# Minibinder variants against the Arfaptin-1 AH domain

A phenylalanine stands out from the helical surface of the AH domain of human Arfaptin-1, and a 78-residue minibinder surrounds its ring with side chains from two helices. All structures and outcomes here are computed predictions, with no experimental check.

Target sequence: TVDLELEAQIDILRDNKKKYENILKLAQTLSTQLFQMVHTQRQLGDAFADLSLKSLELHEEFGYNADTQKLLAKNGETLLGAINFFIASVNTLVNKTIEDTLMTVKQYESARIEYDAYRTDLEELNLGPRDANTLPKIEQSQHLFQAHKEKYDKMRNDVSVKLKFLEENKVKVLHNQLVLFHNAIAAYFAGNQKQLEQTLK

Starting binder sequence: MSRSEKRKLAERKRKADEIQDEYKEVFAEFGEVLDEIDDKYDTGDYTMEEMRELHDEANDLEEELADLLLELAKVQSQ

Structure prediction before any mutation:
Amino acid sequence: TVDLELEAQIDILRDNKKKYENILKLAQTLSTQLFQMVHTQRQLGDAFADLSLKSLELHEEFGYNADTQKLLAKNGETLLGAINFFIASVNTLVNKTIEDTLMTVKQYESARIEYDAYRTDLEELNLGPRDANTLPKIEQSQHLFQAHKEKYDKMRNDVSVKLKFLEENKVKVLHNQLVLFHNAIAAYFAGNQKQLEQTLK
Amino acid sequence: MSRSEKRKLAERKRKADEIQDEYKEVFAEFGEVLDEIDDKYDTGDYTMEEMRELHDEANDLEEELADLLLELAKVQSQ
């Protein structure tokens, strides 16, 4: 017994999970690299600020460079926060929501195998003799078949419900996170550009 | 820079700081909702109705955060 539409949805989910895992890995790498850049910019800004206080001749030059690094670090902190937010949201989607659905799929597949086995056992008994020695076995097999059919039907429905929820939620999550990711990048570059234009030498 | 230009820059900075503060508050609330979602998946103690409600709440907060970052970009572009 095979539900072709459900099986196709499961296959698509497995493929999409791999793609989202790659995005998550790349976003995590981006976050680490940005954090290191922001941290270094902060340190450089502090070093320039200290030299500015100690230099009469280069007070302004060290000062402008200190301000620039601190500005870039501040705007970078906002971008870093948004990237980490994107990572957290996608991580929940991939490692919690999708994984929970796939665990239910595994239970469904196990239930299908058991149901098929009891169905086959009953079919074989029904083709055989019907007498005082076999009728109790047939009746017991019917009860087992019905119990496992009910379990299979429940698991099949559970998977279907979770796949529908997942598809709807996935679209909402990705829409919001992709817009957020874009807006964070836009804010970062707009802030850097506008604020630095006022200090051009 | 004129005094008028300095006032306008200060107002723009104050507005951006207000947006960033609100962003941090909504972000913290989102983190709490995500933690609850993660905990419920980890324990398996949930109904689909409970999980849908939590995800709807998370999605609403995500929309608010995206809107705040759009507003920040607009303020910083002025």

That phenylalanine is target F85. To one side lie target K96, D100, K162 and F165, and to the other runs an alanine-rich stretch beyond target L180. Each variant is made from and compared with the baseline, the best design so far, which is initially the starting binder.

## F27L

Binder F27, in helix 1, rests against target F85. After F27L, the predicted affinity is about the same, and the baseline stays. Leucine still reaches F85, suggesting that this contact does not require a second aromatic ring.

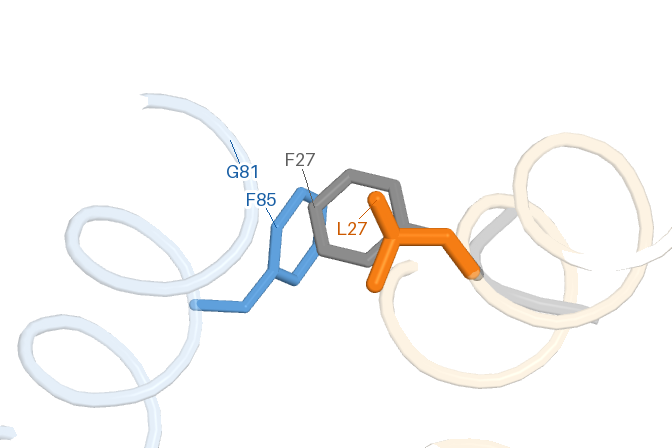
F27L beside target G81 and F85, with the old side chain gray, the new one orange and target residues blue. In every panel, a dashed line is a polar contact in that particular model; some don't hold up in repeat predictions, and the text doesn't count them.

## E63K

Binder E63, in helix 2, only grazes target N176. The binder with E63K roughly matches the baseline in predicted binding and is not kept. Lysine is just as peripheral, which probably explains why reversing the charge matters little.

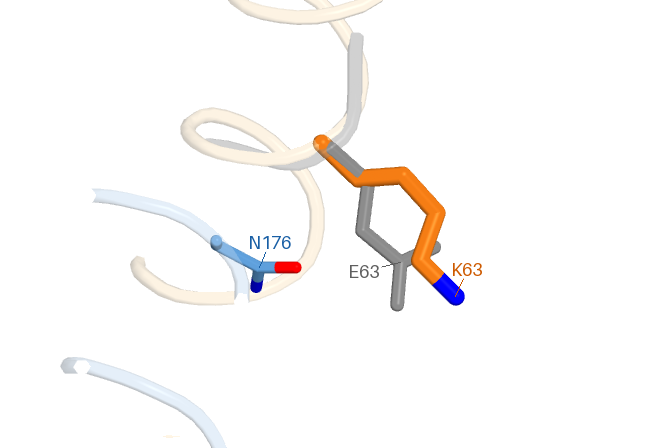
E63K beside target N176.

## Y41T and Y46R

Binder Y41, in helix 1, lies against target K96, T97 and D100 and hydrogen-bonds to T97. Binder Y46, in the loop, hydrogen-bonds to target D100 and K162. Our calculations indicate that Y41T with Y46R strongly disfavors complex formation, and both are dropped. The binder can no longer be placed reliably, so its new contacts are unknown. The tyrosines plausibly anchor this end of the interface, but their separate contributions are unresolved.

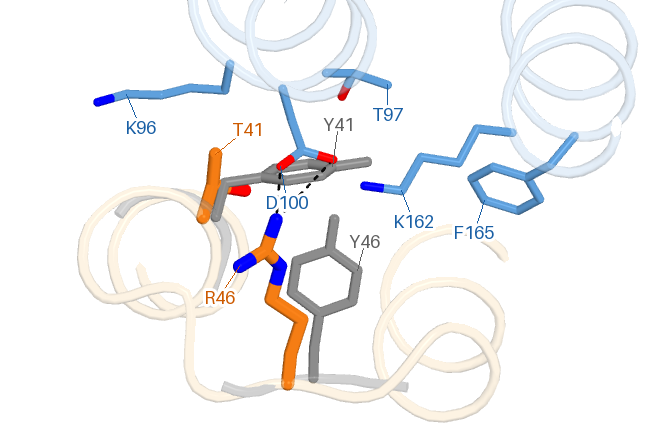
Y41T and Y46R with target K96, T97, D100, K162 and F165.

## Q20E

Binder Q20, in helix 1, hydrogen-bonds to target T78. After Q20E, the modelled affinity is essentially unchanged, so glutamine stays. Glutamate forms a salt bridge with target K74 instead, apparently trading one polar contact for another of similar worth.

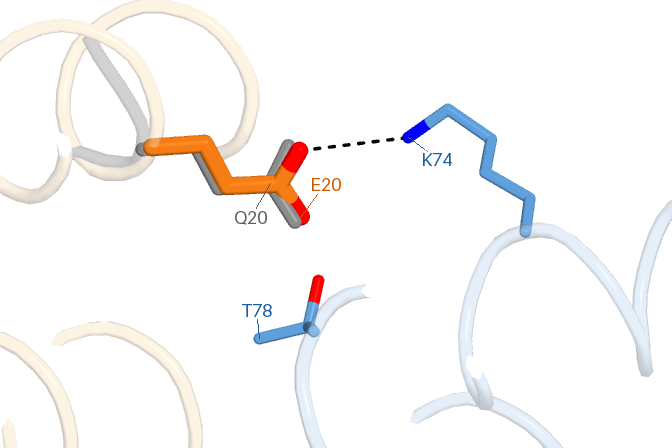
Q20E with target K74 and T78.

## A73V

Binder A73, in helix 2, sits against target A186 and A187. The binder with A73V is predicted to underperform the baseline by a wide margin and is discarded. Valine keeps only A187, while binder D17 and Q20 lose their polar links to target K74 and T78. The branched side chain may be too bulky for this close approach, shifting the binder.

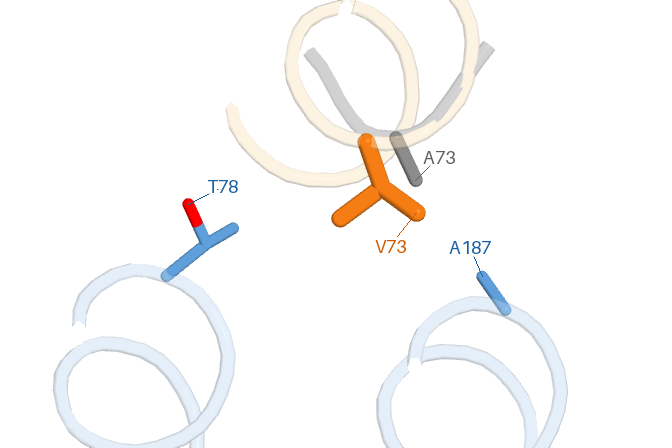
A73V with target T78 and A187, the old binder overlaid on the new pose.

## L69M

Binder L69, in helix 2, contacts target L180, N183 and A184. Our calculations indicate that L69M favors complex formation, and it enters the baseline. Methionine touches the same residues, and some neighboring contacts are lost, so contacts alone do not explain the gain. Its flexible, unbranched chain may fit the surface more comfortably.

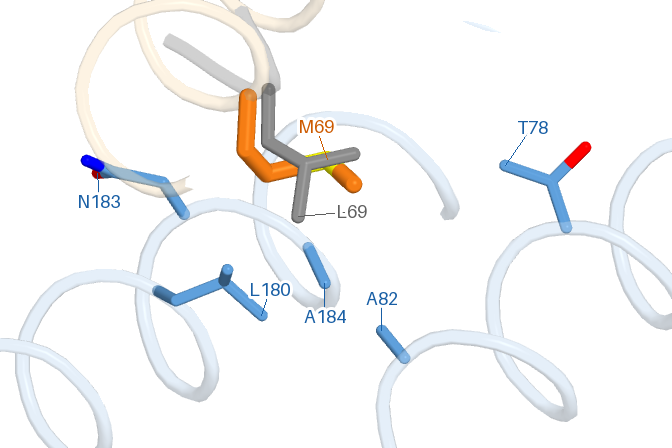
L69M among target T78, A82, L180, N183 and A184.

## Y23F

Binder Y23, in helix 1, makes only glancing contact with target F85 and L180. After Y23F, the computed affinity is about the same, and tyrosine stays. Phenylalanine settles against target G81 and L180, but losses elsewhere, including the salt bridge from binder R52 to target E168, may offset this.

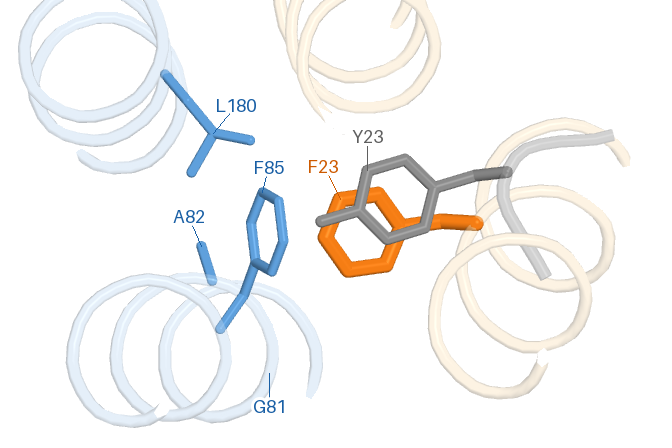
Y23F with target G81, A82, F85 and L180.

## Q20I

In the current baseline, binder Q20 only brushes target T78. The binder with Q20I is predicted to match the baseline and is not kept. Isoleucine hardly reaches T78 either, so the added hydrophobic surface probably has little to cover.

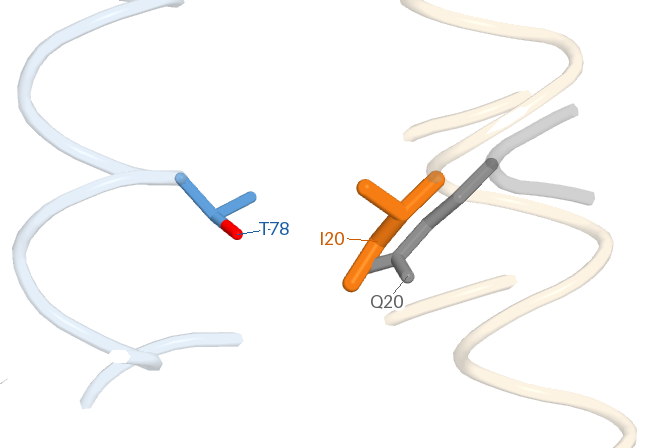
Q20I beside target T78.

## M48Y

Binder M48, early in helix 2, lies against target K162 and F165. Our calculations indicate that M48Y disfavors complex formation, so methionine stays. Tyrosine contacts target V161 and K162 and hydrogen-bonds to the backbone of target D158, but leaves F165. Binder Y46 also loses its hydrogen bond to K162. The larger ring seems to disturb more than it adds.

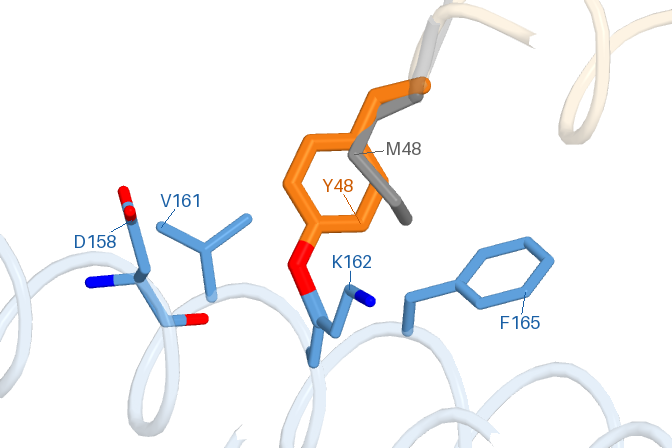
M48Y with target D158, V161, K162 and F165.

## L72V

Binder L72, in helix 2, lightly touches target T78 and A187. After L72V, the predicted affinity is lower, and the mutation is dropped. Valine only skims T78, binder M69 shifts from target N183 toward T78 and A82, and binder N59 loses its hydrogen bond to target N169. Leucine may support the surrounding packing, and it generally suits a helix better.

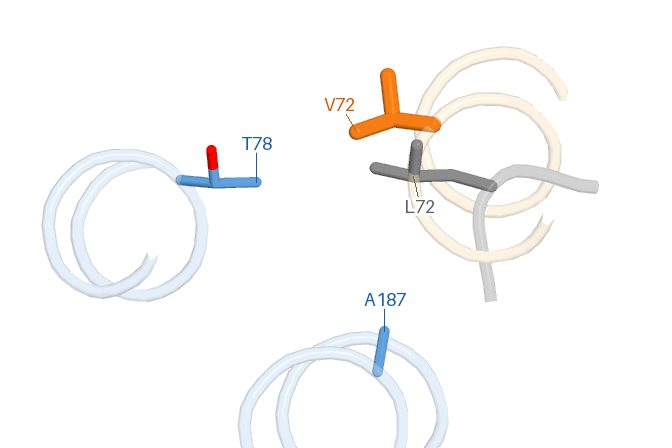
L72V with target T78 and A187.

## R52L and Q76D

In helix 2, binder R52 leans on target F165 and forms a salt bridge with E168, while binder Q76 contacts target A187 and G191. The binder with R52L and Q76D falls far below the baseline in predicted binding, and neither mutation is kept. Leucine retains F165 without the salt bridge, and aspartate retains only G191. Either the lost ion pair or a carboxylate beside a nonpolar patch could be responsible.

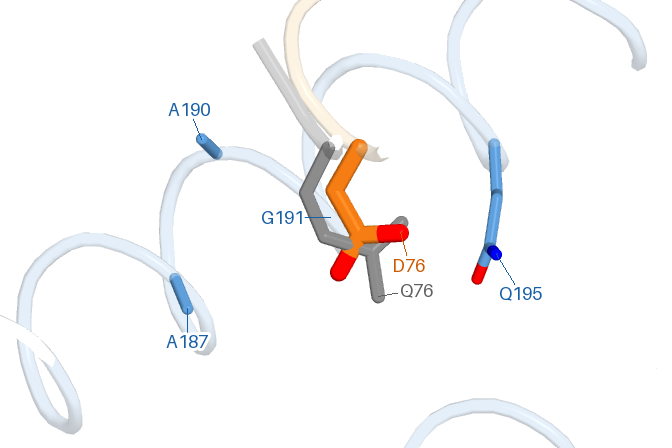
Q76D with target A187, A190, G191 and Q195.

## L9E and L65G

Binder L9, in helix 1, scarcely reaches target Q198, while binder L65, in helix 2, presses on target F85. Our calculations indicate that L9E with L65G favors complex formation, and both join the baseline. Glutamate hydrogen-bonds to Q198. Glycine has little contact with target F85 or L180, but binder Y23 now lies against target G81 and hydrogen-bonds to its backbone. Removing L65 may let helix 1 settle closer, though neither mutation can be credited alone.

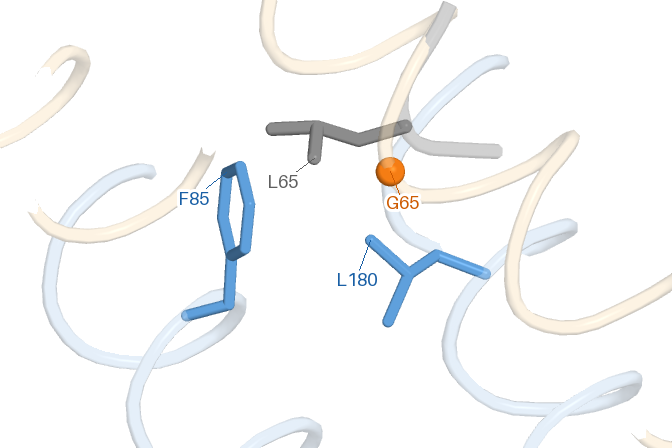
L65G with target F85 and L180.

## F27M

Binder F27 now contacts target N84 and F85. After F27M, the expected affinity is about the same, and the baseline stands. Methionine touches target F85 and L180, while binder Y23 loses its hold on target G81 and A82. These changes may cancel out.

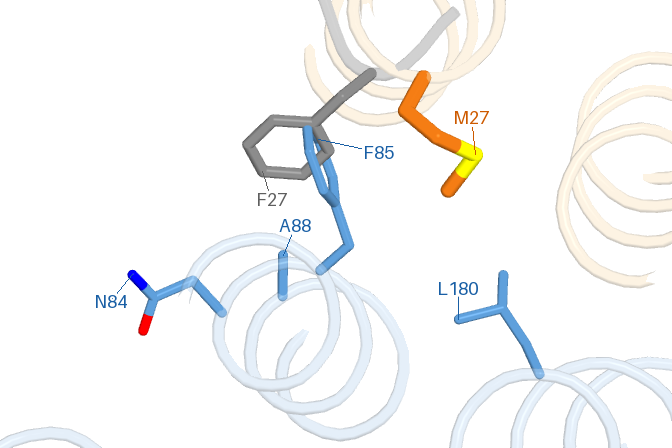
F27M with target N84, F85, A88 and L180.

## M48L

Binder M48 still rests on target K162 and F165. The binder with M48L is modelled as level with the baseline and is not adopted. Leucine contacts target V161 and, unlike tyrosine, keeps F165, which may be why it is tolerated.

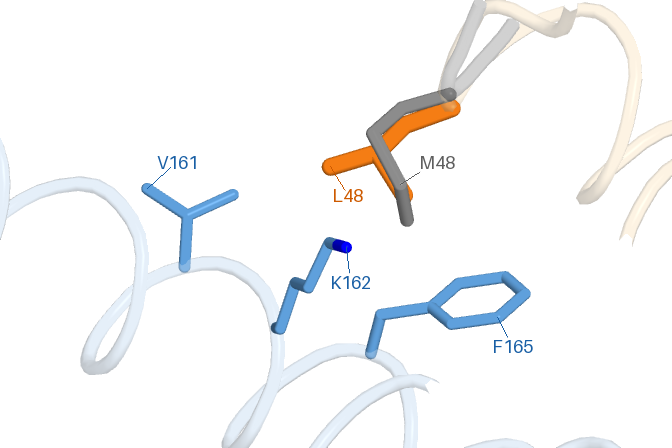
M48L with target V161, K162 and F165.

## F27Q

F27Q puts a polar amide where the binder's ring meets target N84 and F85. Our calculations indicate that it is roughly neutral toward complex formation, so phenylalanine stays. Glutamine contacts target G81 and F85 and takes over binder Y23's hydrogen bond to the G81 backbone, apparently relocating an interaction without adding one.

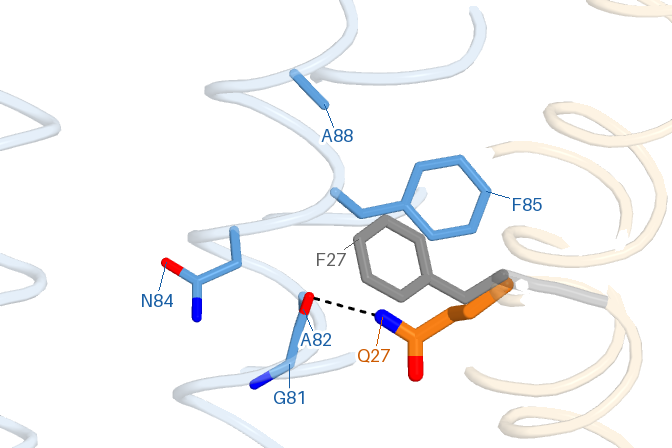
F27Q with target G81, A82, N84, F85 and A88.

## E9D and R52I

Binder E9 hydrogen-bonds to target Q198, and binder R52 engages target F165 and E168. After E9D and R52I, the predicted affinity hardly moves, and neither is carried forward. Aspartate preserves the hydrogen bond, while isoleucine keeps F165 and gives up the salt bridge, suggesting that the ion pair is dispensable.

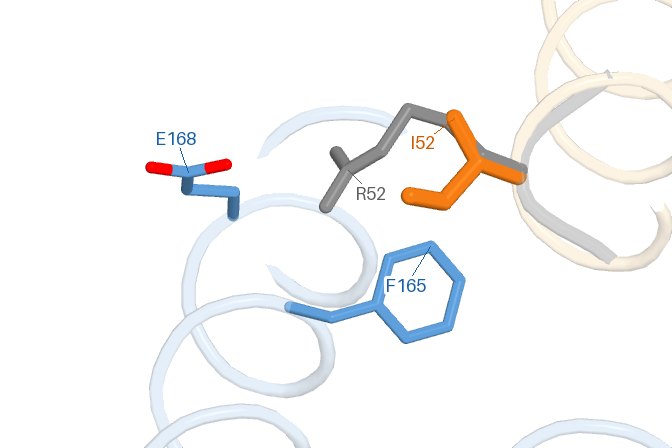
R52I with target F165 and E168.

## R52L

R52L alone replaces the binder arginine that spans target F165 and E168. This variant is predicted to match the baseline, which stays. Leucine again keeps the F165 contact without the salt bridge. This points to Q76D as the likelier cause of the earlier pair's large loss, although the baseline has since changed.

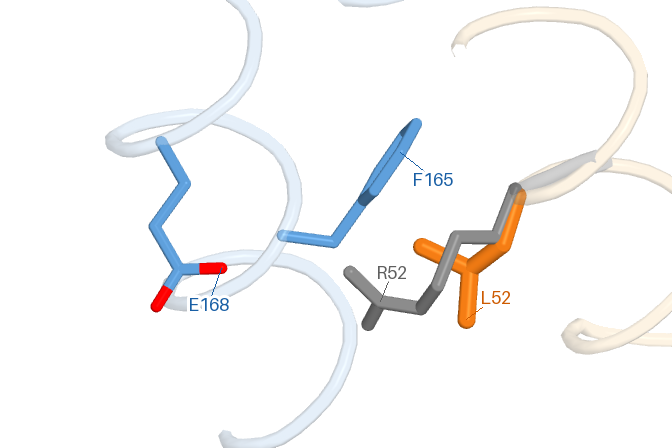
R52L with target F165 and E168.

## Y23F

With L9E and L65G in place, binder Y23 contacts target G81 and F85 and hydrogen-bonds to the backbone of target G81 and A82. Our calculations indicate that Y23F slightly favors complex formation, and it is kept. Phenylalanine gives up those bonds and nestles against target G81, A82, F85 and L180. Since the same mutation is neutral on the earlier baseline, its small benefit may depend on room opened by L65G.

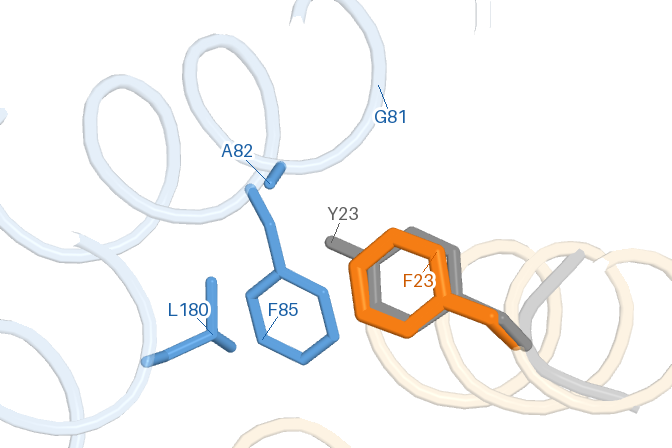
Y23F among target G81, A82, F85 and L180.

## The final design

The best design carries L9E, Y23F, L65G and L69M. It is predicted to bind far better than the starting binder, and its interface is modelled with confidence.

Final binder sequence: MSRSEKRKEAERKRKADEIQDEFKEVFAEFGEVLDEIDDKYDTGDYTMEEMRELHDEANDLEEEGADLMLELAKVQSQ

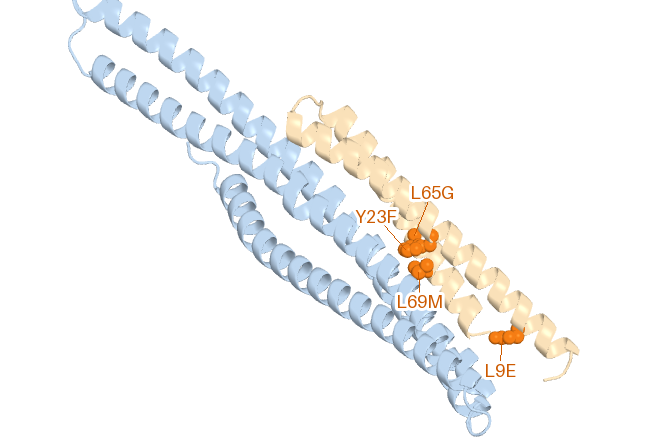
The whole final complex, with the target pale blue, the binder pale orange and side chains that differ from the start as orange spheres.

## What this target wants from a binder

The predictions favor a largely hydrophobic cradle for target F85, formed by binder F23, V26, F27 and F30, with binder E62 alongside hydrogen-bonding to target S89. Binder position 27 is permissive, accepting leucine, methionine or glutamine. Glycine at binder position 65 is favored together with glutamate at position 9, which reaches target Q198.

Along the target's alanine-rich stretch, the predictions favor methionine at binder position 69, leucine at 72 and a small alanine at 73. Valine is best avoided at 72 and especially at 73, and probably aspartate at 76.

At the other end, they favor keeping binder Y41 and Y46, whose hydroxyls reach target T97, D100 and K162. Target F165 is suited by methionine or leucine at binder position 48, where tyrosine is disfavored. Binder position 52 accepts arginine, leucine or isoleucine, all of which cover F165, and appears not to need a charge.